# Mutational analysis of a nanobody designed against an S4 domain-containing protein

The target was an S4 domain-containing protein from Tissierellia.

Target sequence: MRLDKFLKVSRIIKRRTVAKDAVVNGFIKLNGNPAKPGSEVKLGDVISFESNRGNSKFVVIGLTQKDEAYVRMANENE

Starting nanobody, numbered sequentially along the chain: QVQLQESGGGLVQAGGSLRLSCAASGTLSDDSIMGWYRQAPGKQREWVAGILGYGITNYADFVKGRFTISRDNAKNTVFLQMNSLKPEDTAVYYCNRKPGAPGGEPGPWGKGTQVTVSS

A model of the two together, with the target as the first chain:
């Protein structure tokens, strides 16, 4: 799944056009690295970004609507 | 057109703090990306920090951990809290909407607000 789509379907970013712009502008990292809107998202990937309340770090645990969740919070060792 | 007005600059000693404000003349969309930029004499304007309407932020490496960008959508205002200021932070500071496309051009620039950090 494209990263920009994943950010939208996981509800990290409400609108896909904003998700695409956020990735292009370096707001979002994939596995600790800068990413492209079309970067492929796989199970076990780590999505991270900074927010007003500190850094956020999510592990990809689902890629379809039938999964109970798309992400979980990363733990201290991830 | 939405107009942006910077304020809050001034003279401060190294190690001090300042809070910059960027007031918009109209509504800033929740989907907009807003940024702070700075330009020192004889240098190119450089990006400092950015914020989405959702509170997701990004910082240039040279200010990370010292500056905090925030946004009050109800007041159509963006802020830059600057702590642990260094003489190298001396510049005119500008806010602007970041274009939504890769490599997009900067929008119209305001007058900016002067920040001067003495050693």
């Amino acid at each position: 799944m494209r990263l920009d789509k994943f950010l939208k379907v996981s509800r990290i970013i409400k609108r896909r056009t904003v998700a695409k712009d956020a990735v292009v502008n370096g707001f979002i990292k994939l596995n600790g690295n800068p990413a492209k809107p079309g970067s492929e998202v796989k199970l076990g990937d780590v999505i991270s970004f900074e927010s007003n309340r500190g850094n956020s770090k999510f592990v990809v645990i689902g890629l379809t609507q039938k999964d109970e969740a798309y992400v979980r919070m990363a733990n201290e060792n991830e | 057109q939405v107009q942006l007005q910077e304020s809050g600059g001034g003279l401060v000693q190294a190690g001090g703090s300042l809070r910059l404000s960027c007031a918009a003349s109209g509504t800033l969309s929740d989907d907009s990306i807003m940024g702070w930029y700075r330009q020192a004499p004889g240098k190119q304007r450089e990006w400092v920090a950015g914020i989405l309407g959702y509170g997701i932020t990004n910082y240039a490496d040279f200010v990370k951990g010292r500056f905090t960008i925030s946004r009050d959508n109800a007041k159509n205002t963006v802020f830059l809290q600057m702590n642990s200021l260094k003489p190298e932070d001396t510049a005119v500071y500008y806010c602007n909407r970041k274009p939504g496309a890769p490599g997009g051009e900067p929008g119209p620039w305001g007058k900016g607000t002067q920040v001067t950090v003495s050693s």

All structures and outcomes described here are computed predictions that have not been verified by measurement.

## 1. K98I/G104R

In the binder's CDR3, Lys98 lay against target Asn25 and hydrogen-bonded to it, while Gly104 had no stable contact. Predicted affinity rose, and the variant became the incumbent. Ile98 only grazed Asn25 and Arg104 found no steady partner, but the backbone of binder Pro99 gained a hydrogen bond to Asn25. The loop may have settled more favorably, although neither mutation could be credited separately.

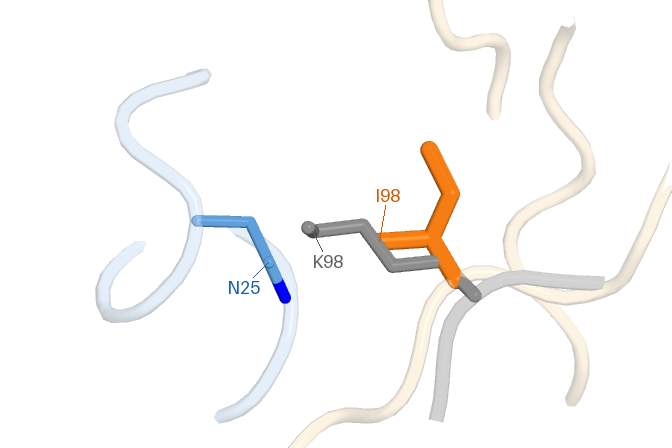
K98I beside target Asn25, with the old side chain in gray, the new one in orange and target residues in blue. The close-ups each come from a single predicted structure, whose polar contacts are dashed; the description keeps to bonds found in a majority of the models.

## 2. P99G

This mutation replaced the proline whose backbone bonded to target Asn25. Computed binding went up, and P99G was carried forward. Gly99 made no lasting contact, binder Leu52 moved from target Ala22 and Phe27 to Ile13, and binder Tyr54 left Ile13. Added flexibility may have let the interface readjust, but the contacts did not explain the gain.

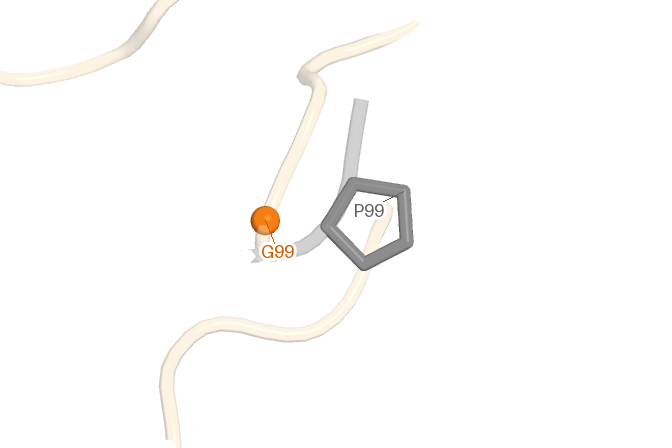
P99G, with no target residue near enough to be drawn.

## 3. D31S/G100V

Asp31 in CDR1 rested against target Arg15 and formed a salt bridge with it; the Gly100 backbone hydrogen-bonded to target Asp21. The pair was predicted to be severely damaging. The variant could not be placed reliably on the target, perhaps because serine removed the charge pairing or valine restricted CDR3.

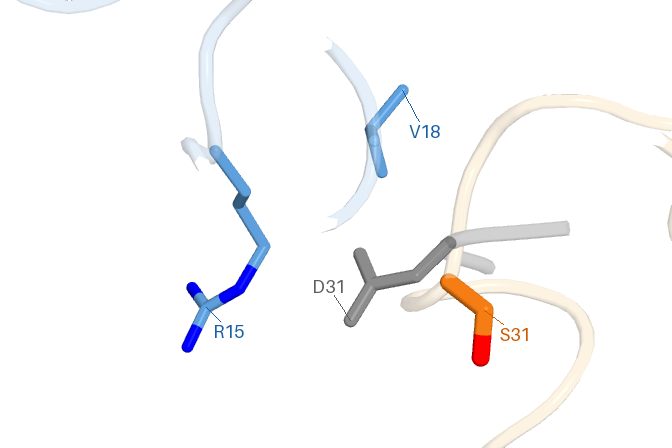
D31S with target Arg15 and Val18.

## 4. L52F/R104Q

Leu52 in CDR2 touched target Ile13, and Arg104 by now lay against target Asp21 in a salt bridge. Predicted affinity fell sharply. Phe52 reached target Ile13, Val18, Ala22 and Phe27, whereas Gln104 had no stable partner. Either the lost salt bridge outweighed the broader hydrophobic contact, or the larger ring may itself have fitted poorly.

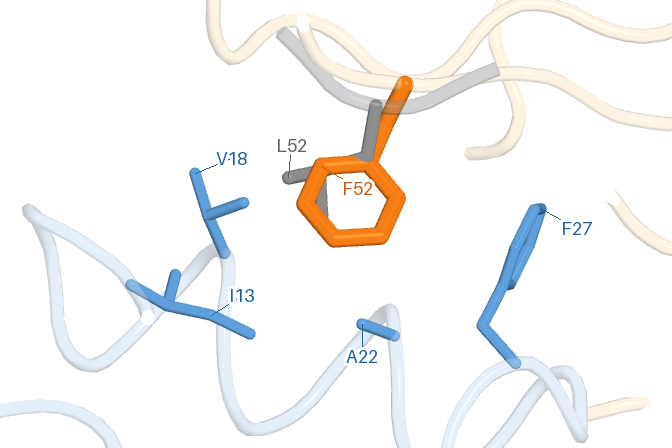
L52F among target Ile13, Val18, Ala22 and Phe27.

## 5. G55D/E105L

Gly55 in CDR2 shared a backbone hydrogen bond with target Asn52, while Glu105 in CDR3 had no steady contact. The mutations were predicted to be tolerated, without displacing the incumbent. Asp55 kept that bond and added others to target Ser51 and the Asn52 backbone. Binder Pro102 met target Val24, but binder Asp31 lost its packing against target Arg15, so gains and losses may have cancelled.

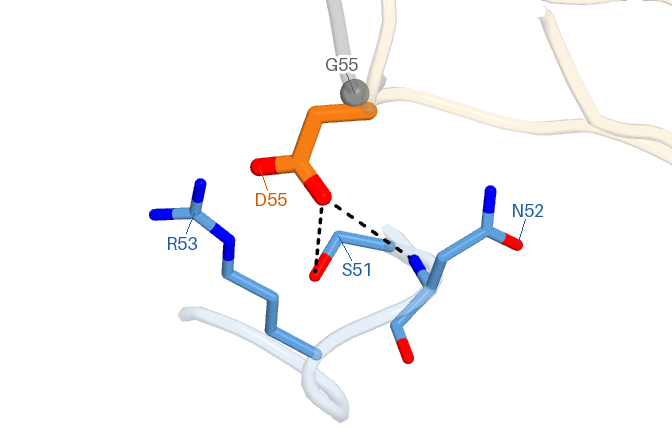
G55D near target Ser51, Asn52 and Arg53.

## 6. I33R

Ile33 in CDR1 nestled among target Val18, Asp21, Ala22 and Phe27. With arginine there, computed binding went down steeply. Arg33 merely brushed Asp21, the binder shifted, and binder Leu52 and Asn58 lost their respective contacts with target Ile13 and Asn25. This mostly nonpolar patch apparently could not accommodate a long, charged side chain, despite the nearby acid.

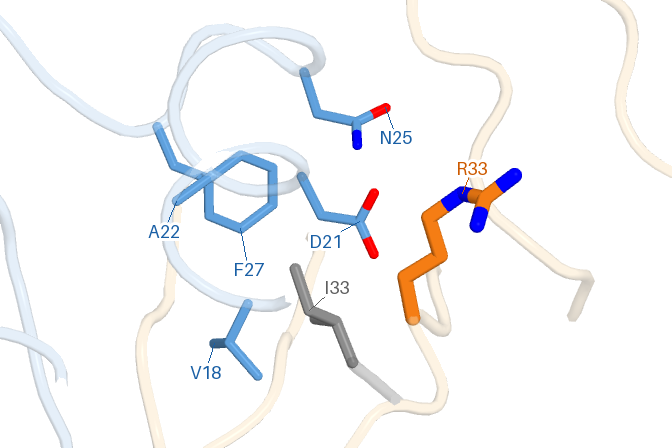
I33R with target Val18, Asp21, Ala22, Asn25 and Phe27.

## 7. Y54G/N58D

In CDR2, Tyr54 lightly touched target Asn52, while Asn58 hydrogen-bonded to the backbone of target Asn25 and Gly26 and leaned on Phe27. The variant greatly underperformed in silico, and no dependable binding mode emerged. Aspartate lacks the amide that lets asparagine donate hydrogen bonds to backbone carbonyls, a plausible cause, although Y54G may have contributed.

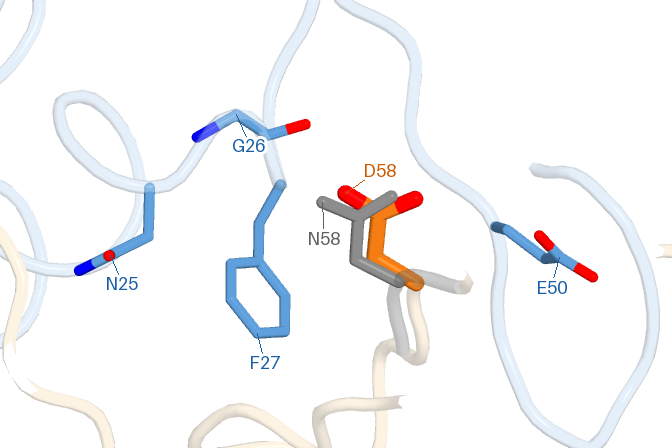
N58D, overlaid on the incumbent's pose, with target Asn25, Gly26, Phe27 and Glu50.

## 8. G50L

Binder Gly50 in CDR2 made only marginal contact with target Phe27. Leucine was predicted to be highly damaging. The binder's placement became uncertain, suggesting that there was little room for a bulky side chain beside the aromatic ring.

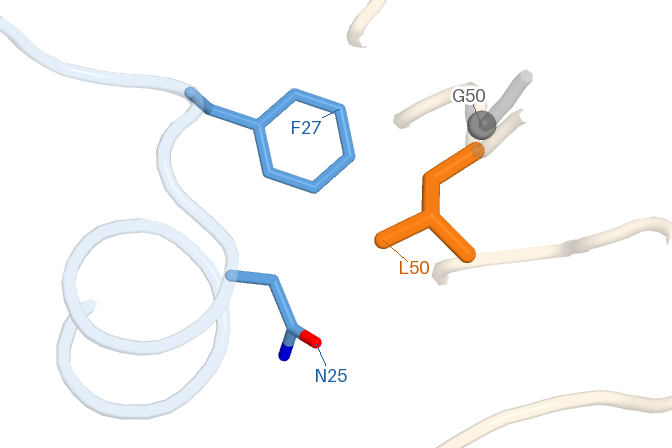
G50L beside target Asn25 and Phe27.

## 9. I33V/N58S

Both mutations shortened residues touching target Phe27: Ile33, which also met Val18, Asp21 and Ala22, and Asn58, which bonded to the target backbone. A large fall in predicted affinity followed. Val33 retained only Asp21 and Phe27; Ser58 kept Phe27 and the bond to target Gly26 but lost that to Asn25. Reduced reach probably cost more than binder Leu52 recovered on target Ala22 and Phe27, or binder Tyr54 on target Lys14.

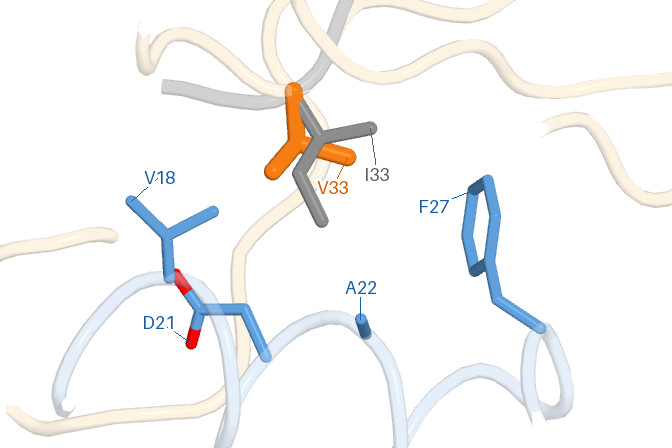
I33V among target Val18, Asp21, Ala22 and Phe27.

## 10. I56D/T57S

In CDR2, Ile56 sat against target Phe27 and Phe49, and Thr57 paired backbone to backbone with target Glu50. Computed binding went far down, and the complex could not be modelled with confidence. A charge against two aromatic rings seemed the likelier cause, since serine can make the same backbone bond, but neither mutation was tested alone.

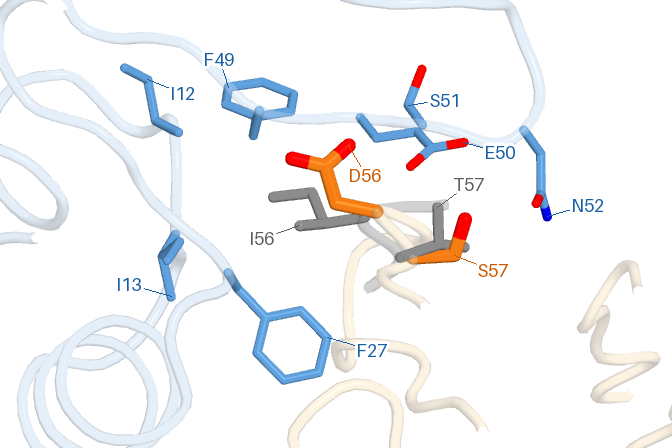
I56D/T57S, overlaid on the incumbent's pose, with target residues including Ile13, Phe27, Phe49 and Glu50.

## 11. D31N/N58T

Asp31 paired with target Arg15, and Asn58 engaged target Asn25, Gly26 and Phe27. In silico, the variant underperformed by a wide margin. With no well-defined complex, the reason remained conjectural: Asn31 lacked the charge for a salt bridge, and Thr58 may have been too short for the backbone bonds.

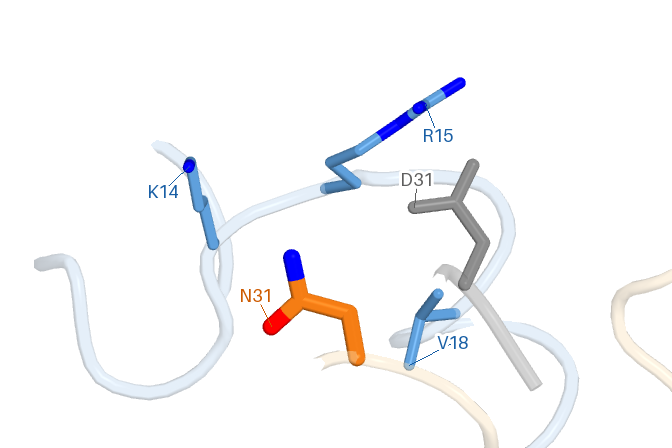
D31N, overlaid on the incumbent's pose, with target Lys14, Arg15 and Val18.

## 12. A101S

Ala101 in CDR3 had no persistent contact with the target. Predicted affinity was essentially unchanged, and the incumbent stood. Ser101 hydrogen-bonded to target Asp21 through both backbone and side chain, and the binder's Gly99 backbone bonded to target Asn25. These bonds may have done little more than replace bonds to water.

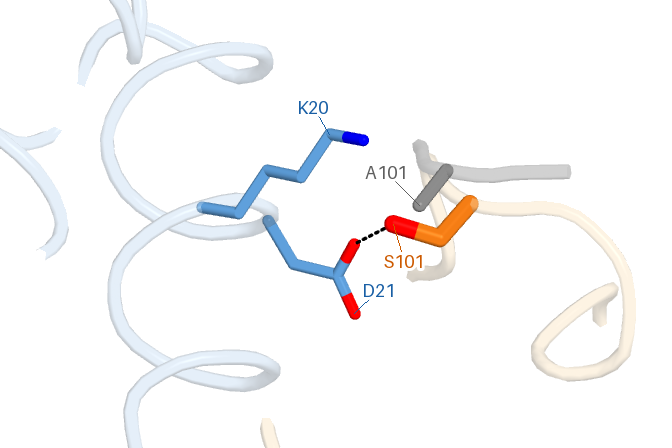
A101S near target Lys20 and Asp21.

## 13. I33L/Y59W

Ile33 covered target Val18, Asp21, Ala22 and Phe27, while Tyr59 in CDR2 lay along target Glu50. The combination was predicted to be damaging. Leu33 lost Val18 and Ala22, and Trp59 scarcely reached Glu50, although binder Ile98 gained contact with Phe27. Isoleucine's branching may suit the target helix better, though the tryptophan could also have been responsible.

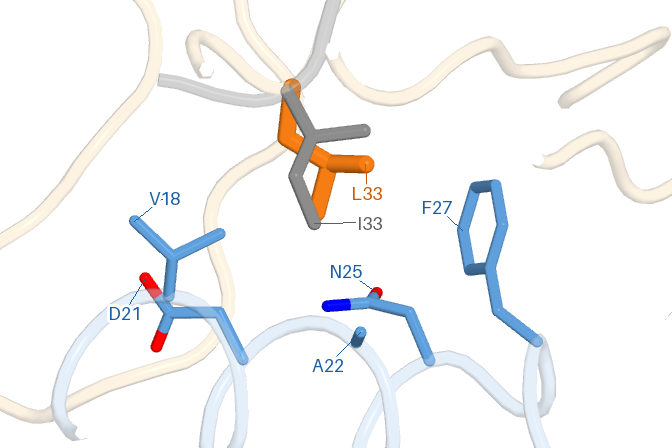
I33L with target Val18, Asp21, Ala22, Asn25 and Phe27.

## 14. Y54D/G55E

Tyr54 skimmed target Asn52, with which Gly55 shared a backbone hydrogen bond. This variant outperformed the incumbent in silico and replaced it. Asp54 bonded to Asn52 through its backbone, while Glu55 preserved the existing bond and lay against target Arg53. Binder Ser29 gained a hydrogen bond to target Arg15, with which binder Asp31 now kept only its salt bridge. The added acids plausibly complemented this basic region, although no new salt bridge appeared.

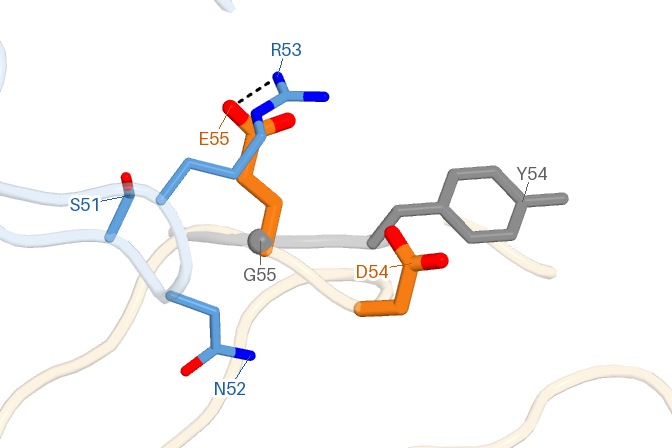
Y54D/G55E beside target Ser51, Asn52 and Arg53.

## 15. G50S/E55L

Binder Gly50 was just within reach of target Phe27, and Glu55 engaged target Asn52 and Arg53. Computed binding went down. Ser50 pressed against Phe27, and Leu55 kept the earlier contacts while adding target Ser51. Binder Leu52 switched from target Ile13 to Phe27, and binder Ile33 and Ile98 lost target Ala22 and Asn25, respectively. Even a small side chain at position 50 may have disturbed the packing, or the lost charge may have mattered.

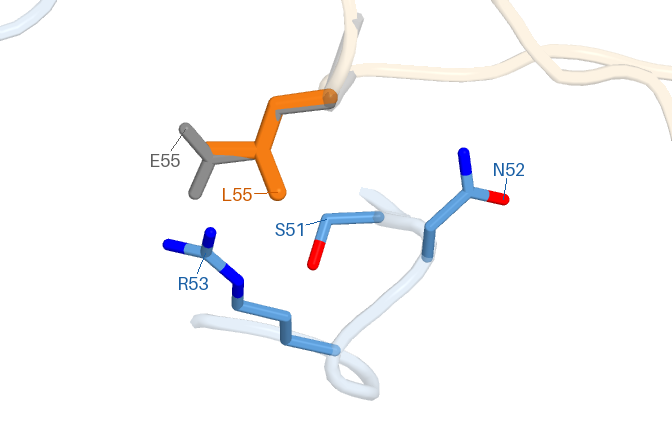
E55L with target Ser51, Asn52 and Arg53.

## 16. D31E/T57M

Asp31 formed the salt bridge to target Arg15, and Thr57 the backbone bond to target Glu50. Predicted affinity fell markedly. Both interactions survived, with Glu31 also contacting target Lys14 and Met57 reaching target Ser51 and Asn52. Binder Ser29 lost its bond to Arg15, but the otherwise richer contacts did not readily explain so large a decline.

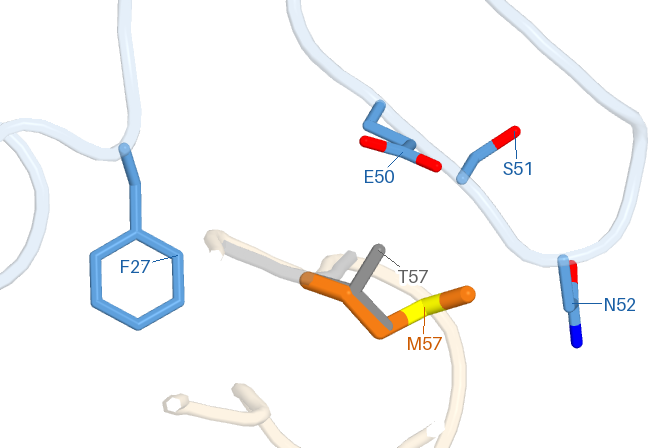
T57M among target Phe27, Glu50, Ser51 and Asn52.

## 17. I33N

Ile33, still seated on target Val18, Asp21, Ala22 and Phe27, was exchanged for a polar residue of similar size. This mutation was predicted to be strongly damaging. No trustworthy orientation was found, consistent with a need for nonpolar contact at this position.

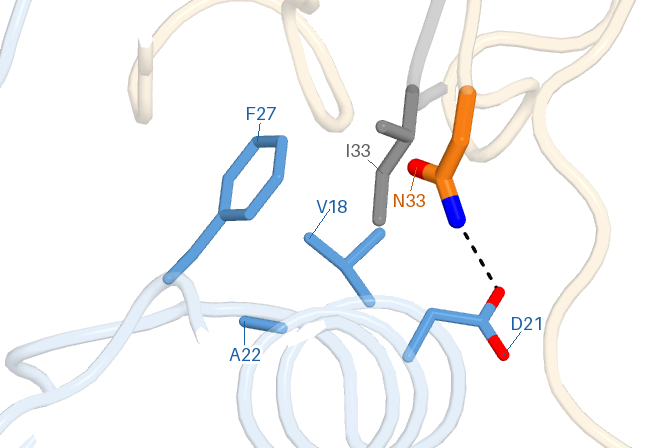
I33N with target Val18, Asp21, Ala22 and Phe27.

## 18. Y59K

Tyr59 made only glancing contact with target Glu50 in the incumbent. Computed binding stayed about level, and the mutation was not retained. Lys59 formed no stable contact despite the opposite charge nearby, while binder Arg104 regained a salt bridge to target Asp21. Position 59 appeared to be peripheral.

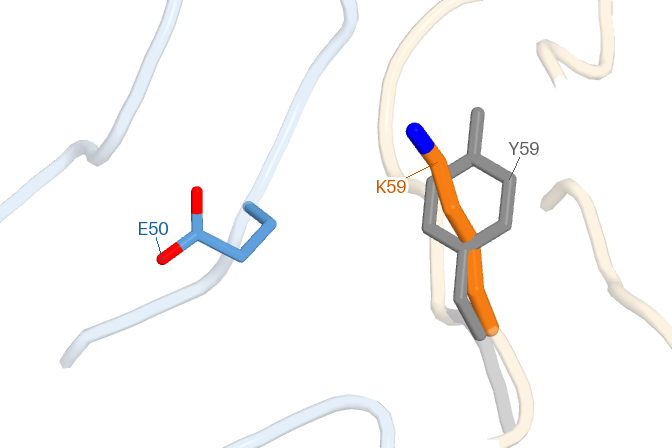
Y59K near target Glu50.

## Final design and target preferences

The best design was variant 14, which carried Y54D/G55E/K98I/P99G/G104R. It far outperformed the starting nanobody in silico, and its interface was modelled with confidence.

Final sequence: QVQLQESGGGLVQAGGSLRLSCAASGTLSDDSIMGWYRQAPGKQREWVAGILGDEITNYADFVKGRFTISRDNAKNTVFLQMNSLKPEDTAVYYCNRIGGAPGREPGPWGKGTQVTVSS

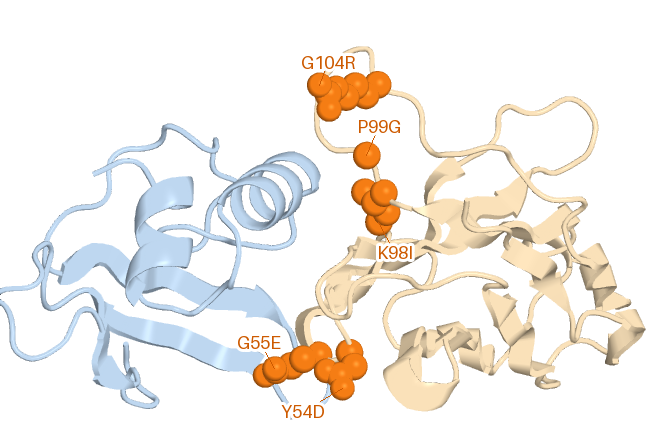
The final complex, with the target in pale blue, the binder in pale orange and side chains that differ from the start as orange spheres.

The predictions favored a closely fitted hydrophobic center: binder Ile33 on target Val18, Ala22 and Phe27, binder Ile56 on target Phe27 and Phe49, and binder Leu52 on target Ile13 and Val18, with glycine leaving room at binder position 50. Around it, they favored the binder's Asn58 amide on the backbone of target Asn25 and Gly26, binder Asp31 opposite target Arg15, and backbone pairing of binder positions 55 and 57 with target Asn52 and Glu50. Of these side-chain preferences, only those at 33 and 50 were isolated by single mutations.

Predicted gains came from the edges, through acidic residues at 54 and 55 together, glycine at 99, and Ile98 combined with Arg104. The predictions argued against polar residues at 33 and bulk at 50 and, less directly, against charge at 56 or even conservative replacements at 31, 33 and 58. Additional contacts alone were a poor guide to computed affinity.